The target was bacterial tRNA pseudouridine synthase B.

Target sequence: MPSGSERSSTGLPRSVTSSDGLLLVDKPSGPTSHDVIDQVRRVLGLRRVGHAGTLDPFASGLLLVLLGRATRLAQFLVGLSKRYEGAIRLGVATETDDRTGTVTIRQDGAERIPDSALQEAMTSLIGAQRQHPPAYSAKKVGGRRAYRLARSGRTVELPAVDVEVFQFTPIAREGATVRFEALVSSGTYVRALARDLGDRLGCGAHLAELRRTAVGSFEIGAAEPLATLGEPSTTVLPPLAAVSHLERRALADDERDAAAHGRPIAAAAAPSTPIALVHSGQLVAVAERSGDALRPRVVLVDG

Starting minibinder sequence: MTLEELLELEDKKKLKGLGFEIYAYYDEKKKRFELSLIINNKLFSEISIPAKNKKKFEKTLKEFLKFGVLKEVKE

Co-folded model of the target and the binder:
Amino acid sequence: MPSGSERSSTGLPRSVTSSDGLLLVDKPSGPTSHDVIDQVRRVLGLRRVGHAGTLDPFASGLLLVLLGRATRLAQFLVGLSKRYEGAIRLGVATETDDRTGTVTIRQDGAERIPDSALQEAMTSLIGAQRQHPPAYSAKKVGGRRAYRLARSGRTVELPAVDVEVFQFTPIAREGATVRFEALVSSGTYVRALARDLGDRLGCGAHLAELRRTAVGSFEIGAAEPLATLGEPSTTVLPPLAAVSHLERRALADDERDAAAHGRPIAAAAAPSTPIALVHSGQLVAVAERSGDALRPRVVLVDG
Amino acid sequence: MTLEELLELEDKKKLKGLGFEIYAYYDEKKKRFELSLIINNKLFSEISIPAKNKKKFEKTLKEFLKFGVLKEVKE
């Protein structure tokens, strides 16, 4: 048990610099996801920082923040499911399908829609489907909207995307406002679910509140609030935690040495790729299969 | 090699078949390399790395592209 570094971290600011790993952050409503990684970088004195799984500025909740060499692992977090809770306002539609947009439809009487009709409509949105993204989704590329999206400059209808909704359930209702839980595949727009619910009920709707409570197996209960980050200390998970969903291959010492230098090792009976190459409980590399070999694509250790 | 040429490396080409795009930007004020990962027109990830000058920026971009941000996601 490493006690010395924990004791040091309780005094004046102690850097977690050079730590490669994963930080679970509870993002407040307001800042962009890029604003969050900038603050994490500055508060913790880090050089390389990234996130995996953008949250809209108005949304709160779990943001996966990758540190140091672990930033190279972002690609392996793409396919993880997302769990949300929030509020849908029935009877009011907006340009962005969320509370930040200009109202486009307002209809009285949504509070009188029977709970049974609401439940039935929400259930009809469960399952595999083609989802039309919100109209303004393509214009938000972190802090770079002037660099790339503004350069394109055109209004383009976005193609529908394949998504799956595993759960979409009301958990409370106050008049025309429905609090809900949702579990969805990667890439699902919860704003589009709110819009589509309003369409099915014939009244319009938008997403009024959104909070992400899980990404894959990572849960909000383990996240640290952004406002108090580093006070008194910060828990950084090892890089292996970021790829806990991948198959693992335990390496012998000679294999560890080869993988650490980016050299291939024998694939043997490796079932699926990408695969995490592990030695003594530590992530050495993430590899892909090429013929009879596993080829390191991302190396997390010095050779 | 220019930034545009670096972004057209073979690994990047393989990624485009799934609506997968990677964009890089050098923020001269902050002296940082900013990478954005776009999947199906949705910003998925942003990664910020120090790059004190353009030479280090180009080296950093090559290392990032080599080590798998541009991996093809097929099937």
């Amino acid at each position: 048990m490493p006690s010395g570094s924990e004791r040091s971290s309780t005094g004046l600011p102690r850097s977690v610099t050079s730590s490669d790993g994963l930080l679970l952050v509870d993002k407040p409503s307001g800042p962009t996801s890029h604003d969050v990684i900038d603050q994490v970088r500055r508060v913790l004195g880090l050089r390389r920082v990234g996130h995996a799984g953008t949250l809209d500025p108005f949304a709160s909740g779990l943001l996966l923040v990758l540190l140091g060499r672990a930033t190279r692992l972002a690609q392996f977090l793409v396919g993880l499911s997302k769990r949300y809770e929030g509020a849908i306002r029935l009877g009011v539609a907006t340009e962005t399908d969320d509370r930040t947009g200009t109202v486009t439809i307002r209809q009285d009487g949504a509070e009188r829609i029977p709970d049974s009709a609401l439940q039935e409509a929400m259930t009809s949105l469960i399952g595999a489907q083609r989802q039309h993204p919100p109209a303004y989704s393509a214009k938000k590329v972190g802090g770079r909207r002037a660099y790339r999206l503004a350069r394109s400059g055109r209004t383009v209808e976005l193609p529908a995307v394949d998504v799956e909704v595993f759960q979409f359930t009301p958990i409370a209702r106050e008049g025309a406002t429905v609090r809900f839980e949702a579990l969805v595949s990667s890439g699902t727009y919860v704003r589009a679910l709110a819009r589509d619910l309003g369409d099915r009920l014939g009244c319009g709707a938008h997403l009024a509140e959104l909070r992400r409570t899980a990404v894959g197996s990572f849960e909000i209960g383990a996240a640290e609030p952004l406002a108090t980050l580093g006070e008194p200390s910060t828990t950084v998970l090892p890089p292996l935690a970021a790829v806990s969903h991948l198959e693992r291959r335990a390496l012998a010492d000679d294999e560890r040495d080869a993988a650490a230098h980016g050299r291939p090792i024998a694939a043997a009976a490796a079932p699926s790729t990408p695969i995490a190459l592990v030695h003594s409980g530590q992530l050495v590399a993430v590899a892909e299969r090429s013929g009879d070999a596993l080829r390191p694509r991302v190396v997390l250790v010095d050779g | 090699m220019t930034l545009e040429e670096l972004l057209e490396l073979e690994d990047k080409k393989k990624l485009k078949g799934l609506g997968f795009e990677i964009y890089a930007y050098y923020d001269e004020k902050k002296k940082r390399f900013e990478l954005s990962l776009i999947i199906n027109n949705k910003l998925f990830s942003e990664i910020s790395i120090p790059a004190k000058n353009k030479k280090k920026f180009e080296k950093t971009l090559k290392e990032f592209l080599k080590f798998g941000v541009l991996k093809e996601v097929k099937e």

Every structure and every verdict on binding below came from computation, and none was measured experimentally.

## Mutant 1: E46K and E63K

E46K and E63K together ranked far worse than the starting design, which remained the parent, the best design so far. In the parent, binder Glu46 on strand 4 lay against target His34 and His51 and hydrogen-bonded to the latter, while binder Glu63 on helix 2 only grazed target Arg48. The mutant could not be placed reliably on the target. Two added lysines probably suited this arginine-rich surface poorly, but neither could be blamed alone.

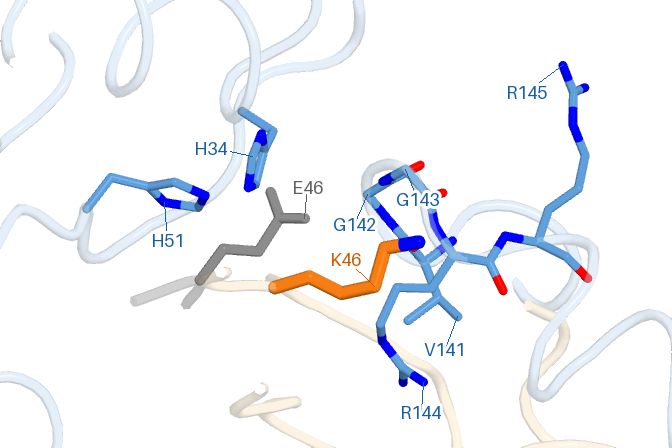
E46K overlaid on the parent's pose near target His34 and His51, with the old side chain gray, the new one orange and target residues blue. Here and below, any dashes link polar atoms that lie close in one sampled model; some don't hold up in repeat predictions, and the text doesn't count them.

## Mutant 2: S48G and E72I

The combination of S48G and E72I was predicted to be severely damaging and was dropped. Binder Ser48 on strand 4 had paired its backbone with that of target Val49, whereas binder Glu72, in a loop, had no lasting contact. The model found no trustworthy binding position for the mutant. Glycine can make the same backbone bonds, but its flexibility may have loosened the strand. An effect of E72I could not be excluded.

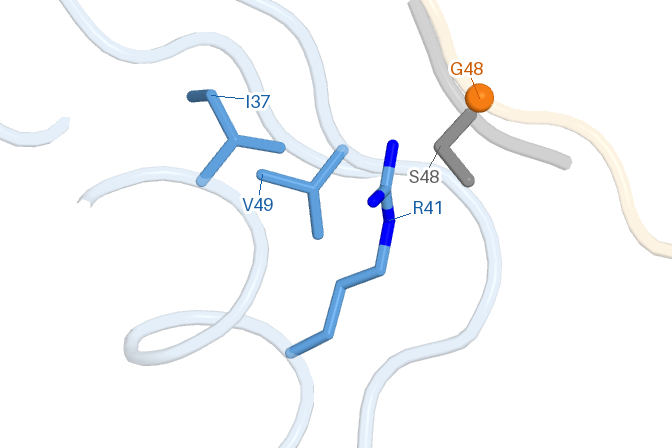
S48G beside target Ile37, Arg41 and Val49.

## Mutant 3: L18N and I39H

With L18N and I39H, the design ranked better and became the parent. Binder Leu18, in a loop, had made no consistent contact, and Asn18 only brushed target Glu288. On binder strand 3, His39 rested on target Val78 as isoleucine had. The binder shifted, and its Asn41 left target Leu158. These contacts did not explain the gain.

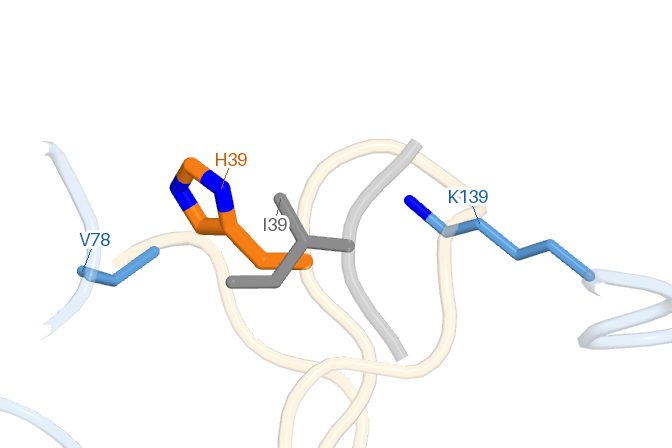
I39H with target Val78 and Lys139.

## Mutant 4: F44E and I49T

F44E with I49T, both on strand 4, ranked about level with the parent and was not kept. Binder Phe44 had covered target Ala52, Gly53, Leu77 and Val78. Glutamate retained only the Val78 packing but still paired with the backbone of target Gly53 and Thr54. Binder Thr49 met target Arg48 as isoleucine had. As the binder moved, its Asn40 reached target Val161 and Tyr189 and its Asn41 regained target Leu158, perhaps offsetting losses at position 44 and elsewhere.

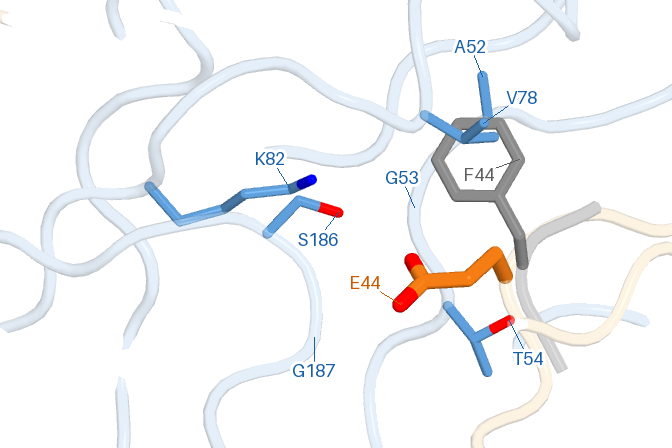
F44E among target Ala52, Gly53, Thr54 and Val78.

## Mutant 5: L43H and T60D

L43H and T60D were predicted to be tolerated, with no gain, so the parent stood. Binder position 43 on strand 4 bonded to target Thr54 through its backbone, which histidine could do as readily as leucine. Binder position 60 on helix 2 had no stable contact in either form.

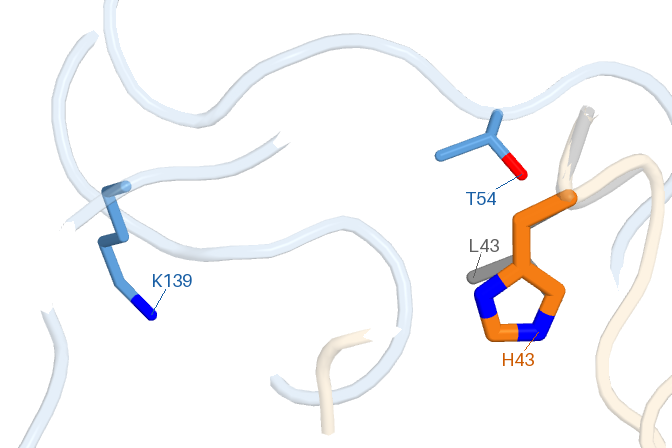
L43H next to target Thr54 and Lys139.

## Mutant 6: E4Q and K56E

The mutant carrying E4Q and K56E was superior by the score, and both substitutions were carried forward. On binder helix 1, Glu4 had leaned on target Tyr147, while Gln4 merely skimmed target Lys139. Binder position 56 on helix 2 had no regular partner before or after.

Elsewhere, binder Leu37 gained packing against target Gln75, and binder Glu63 formed a salt bridge with target Arg48. Other contacts lapsed, including the bond from binder Lys42 to target Thr188. The benefit appeared indirect and could not be assigned to either substitution.

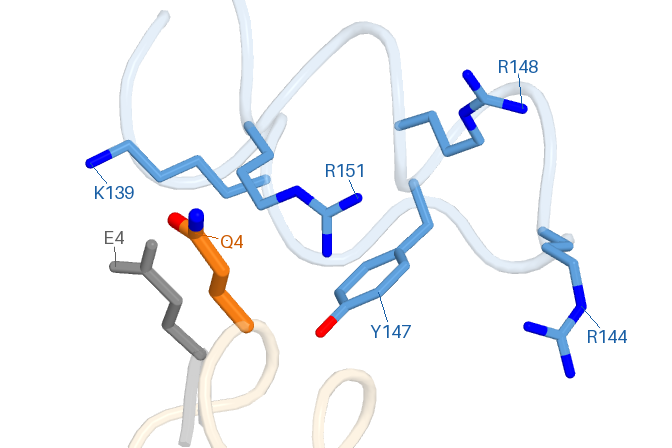
E4Q near target Lys139 and Tyr147.

## Mutant 7: E34K and L37S

E34K and L37S, both on strand 3, ranked worse and were discarded. Binder Glu34 had hydrogen-bonded to target His34, which lysine hardly reached. Binder Leu37 had packed against target Gln75, and the shorter serine lost that contact. Binder His39 also slid from target Val78 to Ser186. Losing either a hydrogen-bond acceptor or the leucine's nonpolar bulk could have caused the decline.

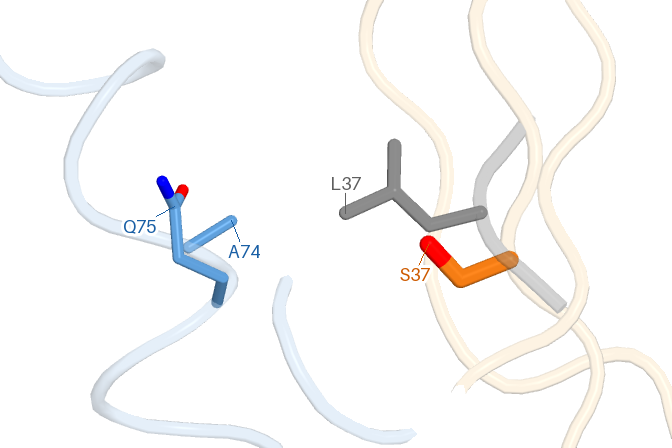
L37S with target Ala74 and Gln75.

## Mutant 8: K42E and F44Y

Introducing K42E and F44Y on strand 4 left the ranking essentially unchanged, and the parent was retained. Binder position 42 lay against target Tyr189 with either charge. Binder Tyr44 kept the backbone pairing and most of the phenylalanine's packing, losing target Leu77 but hydrogen-bonding to the backbone of target Ala74 and Val78. The site seemed to accommodate a hydroxyl, though the new bonds may only have repaid the cost of taking it out of water.

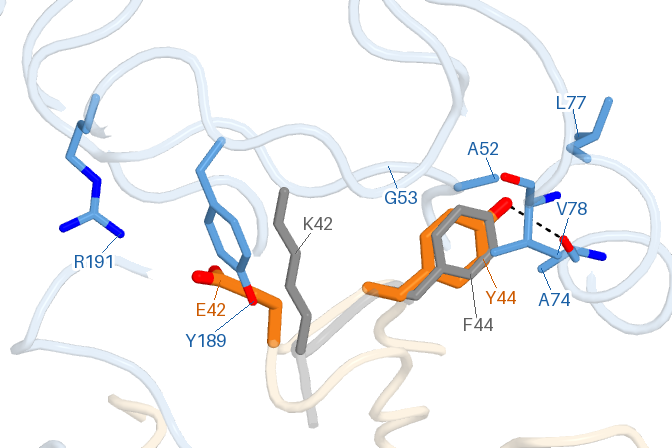
F44Y and K42E with target Ala74, Leu77, Val78 and Tyr189.

## Mutant 9: N18H and I47Q

N18H plus I47Q was comparable to the parent by the score and was not adopted. Binder loop residue 18 exchanged a hydrogen bond to target Gln75 for bonding and packing with target Arg297. On strand 4, binder Gln47 kept the isoleucine's contact with target Thr71, bonded to its backbone and reached target Gly50. Binder Glu63 and Phe64 meanwhile lost target Arg48 and Arg72, respectively, so gains and losses may have cancelled.

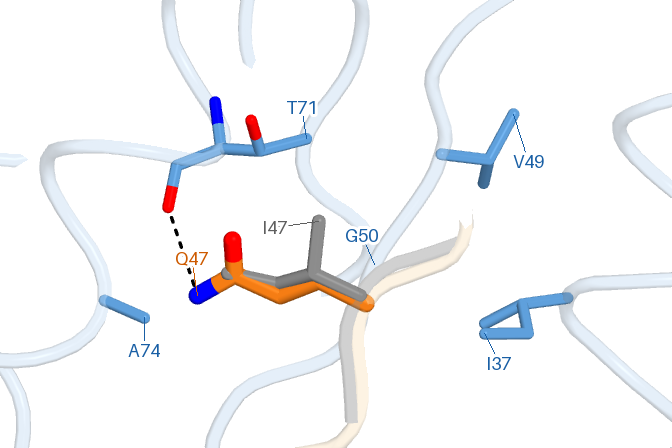
I47Q beside target Gly50 and Thr71.

## Mutant 10: K42W and I47E

K42W and I47E made a mutant inferior by the score, and neither was kept. On strand 4, binder Trp42 lay on target Gly53 and Gly187, whereas lysine had met target Tyr189. Binder Glu47 stayed against target Thr71, adding a hydrogen bond to it and a salt bridge to target Arg48. However, binder Glu63 lost its own bridge to that arginine, and binder Phe67 left target Gly262 and Val299. The new salt bridge may simply have displaced an existing one.

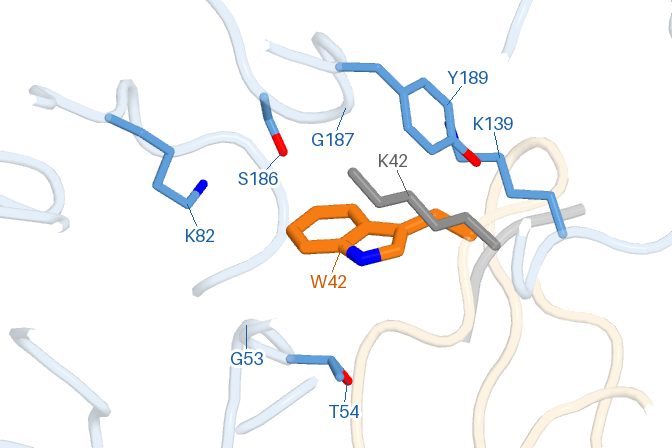
K42W among target Gly53, Gly187 and Tyr189.

## Mutant 11: S45A and V69G

S45A and V69G were predicted to be advantageous, and this mutant replaced the parent. On strand 4, binder Ser45 had bonded to the backbone of target His51, while alanine nestled against target Ala52. Binder loop residue Val69 had rested on target Arg297, and glycine paired with that residue's backbone instead.

The binder repositioned, and its Phe67 gained packing with target Arg72 and a backbone bond with target Val299. Losses included the salt bridge from binder Lys30 to target Asp38. Smaller side chains may have let the backbones approach more closely, though neither substitution was tested alone.

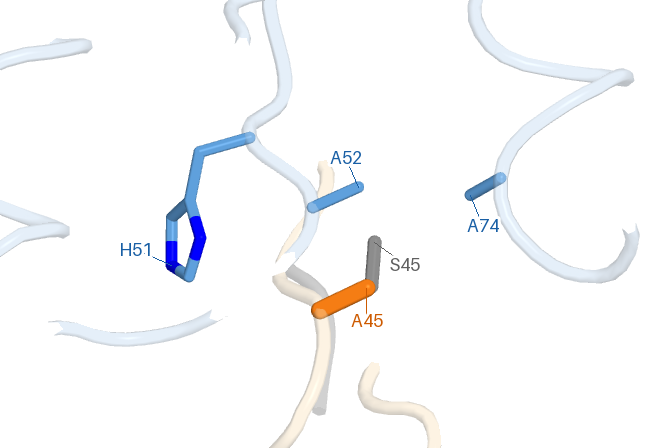
S45A with target His51, Ala52 and Ala74.

## Mutant 12: Q4W and E8I

The helix 1 substitutions Q4W and E8I ranked worse, leaving the parent in place. Binder Gln4 had lightly touched target Tyr147. Tryptophan found no persistent partner, while binder Ile8 packed against that tyrosine where Glu8 had lacked a stable contact. The binder also shifted. Putting nonpolar groups on a largely exposed helix may have cost more than the new packing returned.

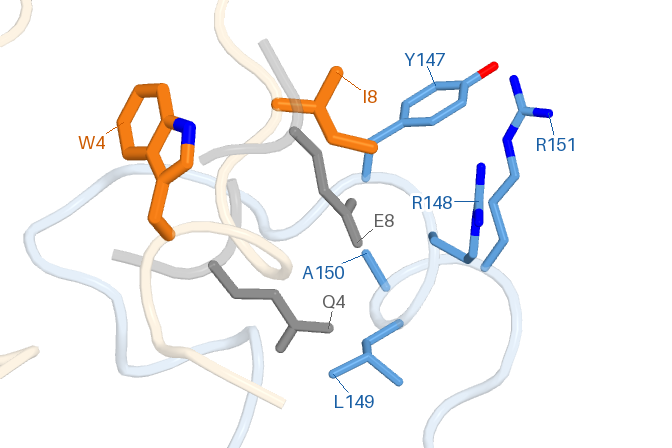
E8I and Q4W near target Tyr147, Arg148 and Arg151.

## Mutant 13: E46N and A51V

E46N with A51V was predicted to be tolerated but offered no advantage and was set aside. On strand 4, binder Asn46 kept the packing on target His34 and His51 and the backbone pairing with His51, losing the glutamate's side-chain hydrogen bond. Binder loop residue 51 went from no settled contact to grazing target Arg47, to which binder Pro50 gained a backbone bond. A negative charge at position 46 therefore seemed dispensable.

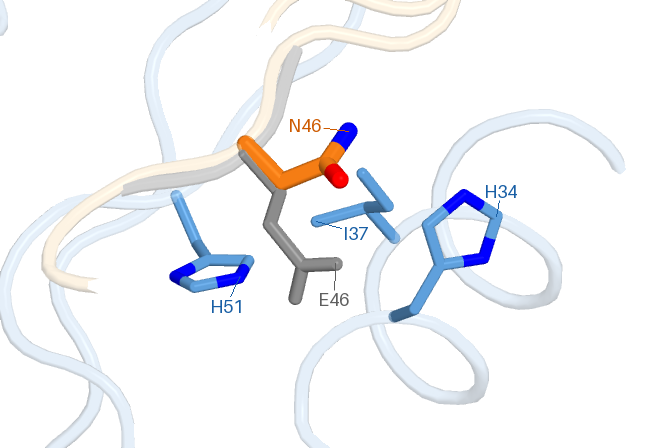
E46N beside target His34, Ile37 and His51.

## Mutant 14: Q4E and N41Y

The ranking hardly moved with Q4E and N41Y, and the parent stayed. The glutamate restored to binder helix 1 made glancing contact with target Lys139 and Lys140 as well as Tyr147. Binder loop residue Asn41 had only brushed target Tyr189, whereas tyrosine spread over target Val141, Leu158, Pro159 and Val161. That nonpolar patch looked suited to an aromatic ring, but any benefit was either small or masked by Q4E.

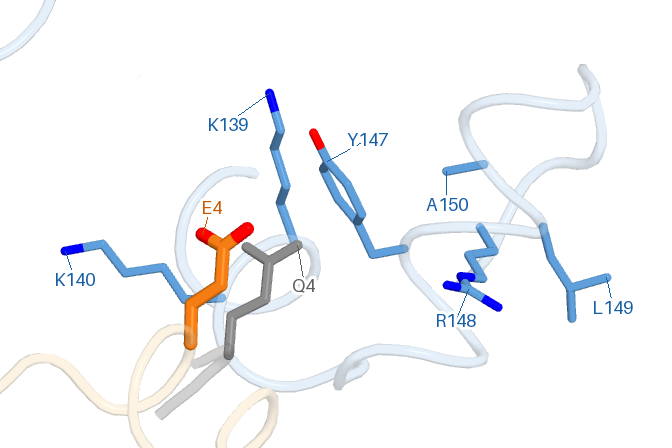
Q4E with target Lys139, Lys140 and Tyr147.

## Mutant 15: F20N and L43I

F20N and L43I ranked better together and passed into the parent. On strand 2, binder Phe20 had packed against target Val78, while asparagine hydrogen-bonded to the backbone of target Gln75. Binder Asn18 gained a bond to that same backbone, and binder His39 added packing on target Ser186. On strand 4, binder Ile43 preserved the backbone bond to target Thr54. The gain could have come from the amide bonding, from isoleucine's preference for strands, or from both.

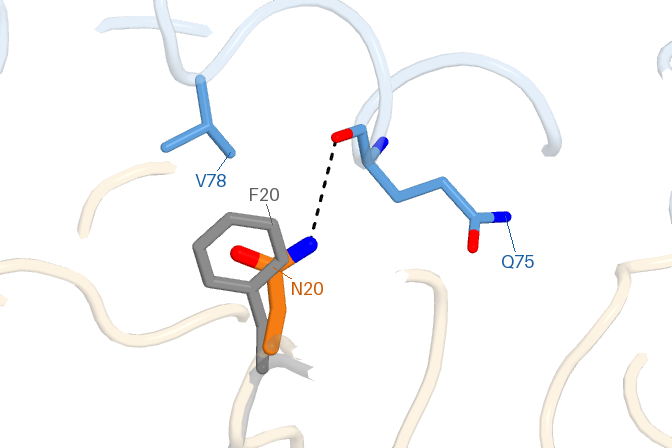
F20N next to target Gln75 and Val78.

## Mutant 16: E28K and H39F

A mutant with E28K and H39F scored on a par with the parent and was not carried forward. Binder loop position 28 had no sustained contact with either charge. On strand 3, binder Phe39 kept the histidine's packing on target Val78 and Ser186 and extended to target Gly187, but could not hydrogen-bond to the Ser186 backbone. Binder Asn20 also lost its bond to target Gln75. Extra packing may have balanced the missing bonds.

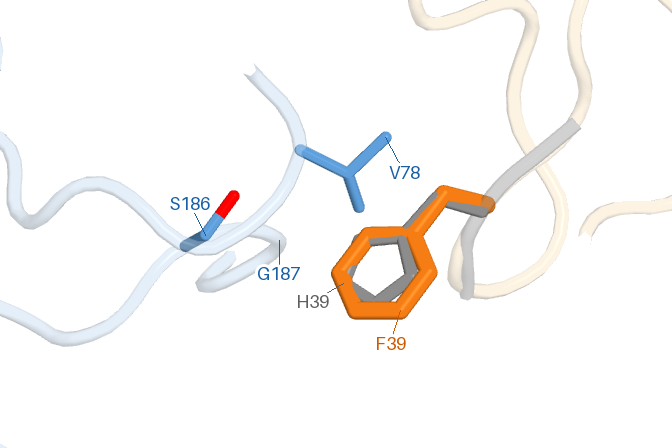
H39F among target Val78, Ser186 and Gly187.

## Mutant 17: E46T and G68Y

E46T together with G68Y was predicted to be damaging and was rejected. On strand 4, binder Thr46 kept packing and backbone pairing with target His51, but lost the side-chain bond to it and the contact with target His34. Binder loop residue Gly68 had bonded through its backbone to target Gln75, while tyrosine bonded to target Arg48 and lay on target Arg72.

Binder Asn18 and Asn20 both lost their bonds to the target Gln75 backbone, and binder Phe64 left target Arg72. The bulky ring may have disturbed this region, although the shorter side chain at position 46 could also have contributed.

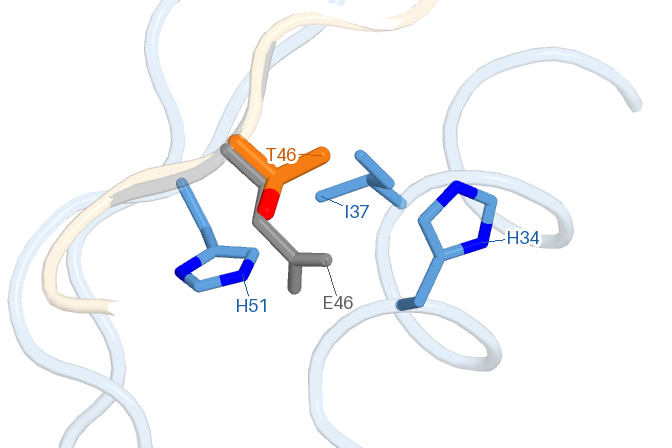
E46T with target His34, Ile37 and His51.

## The final design and what the target favored

Mutant 15 was the best design overall and ranked far better than the start, with a confidently predicted interface. It carried E4Q, L18N, F20N, I39H, L43I, S45A, K56E and V69G.

Final sequence: MTLQELLELEDKKKLKGNGNEIYAYYDEKKKRFELSLIHNNKIFAEISIPAKNKKEFEKTLKEFLKFGGLKEVKE

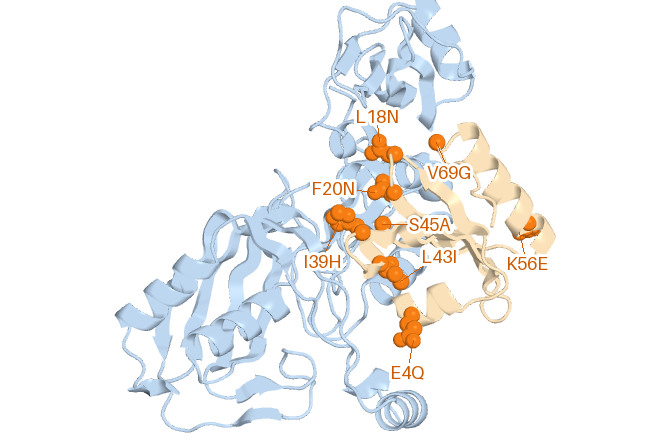
The whole final complex, with the target pale blue, the binder pale orange and side chains that differ from the start as orange spheres.

The predictions favored a binder whose strand 4 paired its backbone with target Val49, His51, Gly53 and Thr54 through binder positions 48, 46 and 44. The best strand carried Ile43, Phe44, Ala45, Glu46, Ile47 and Ser48. Phenylalanine or tyrosine at 44 covered target Ala52 and Val78, though even glutamate was tolerated. Asparagine served at binder position 46 and glutamine at 47.

Around that strand, the models favored binder Glu34 at target His34, Leu37 and a ring at binder position 39 against target Val78, and small amides at binder positions 18 and 20 for target Gln75. Binder glycines 68 and 69 offered backbone bonds to target Gln75 and Arg297. Binder Glu8 and Glu63 bridged to target Arg145 and Arg48, and binder Phe64 and Phe67 lay against target Arg72.

Because substitutions came in pairs, the warnings applied to pairs too. The predictions weighed most heavily against lysines at binder positions 46 and 63, and against glycine at 48 with isoleucine at 72. They also disfavored lysine at 34 with serine at 37, tryptophan at 42 with an acid at 47, bulky nonpolar residues at 4 and 8, and threonine at 46 with tyrosine at 68.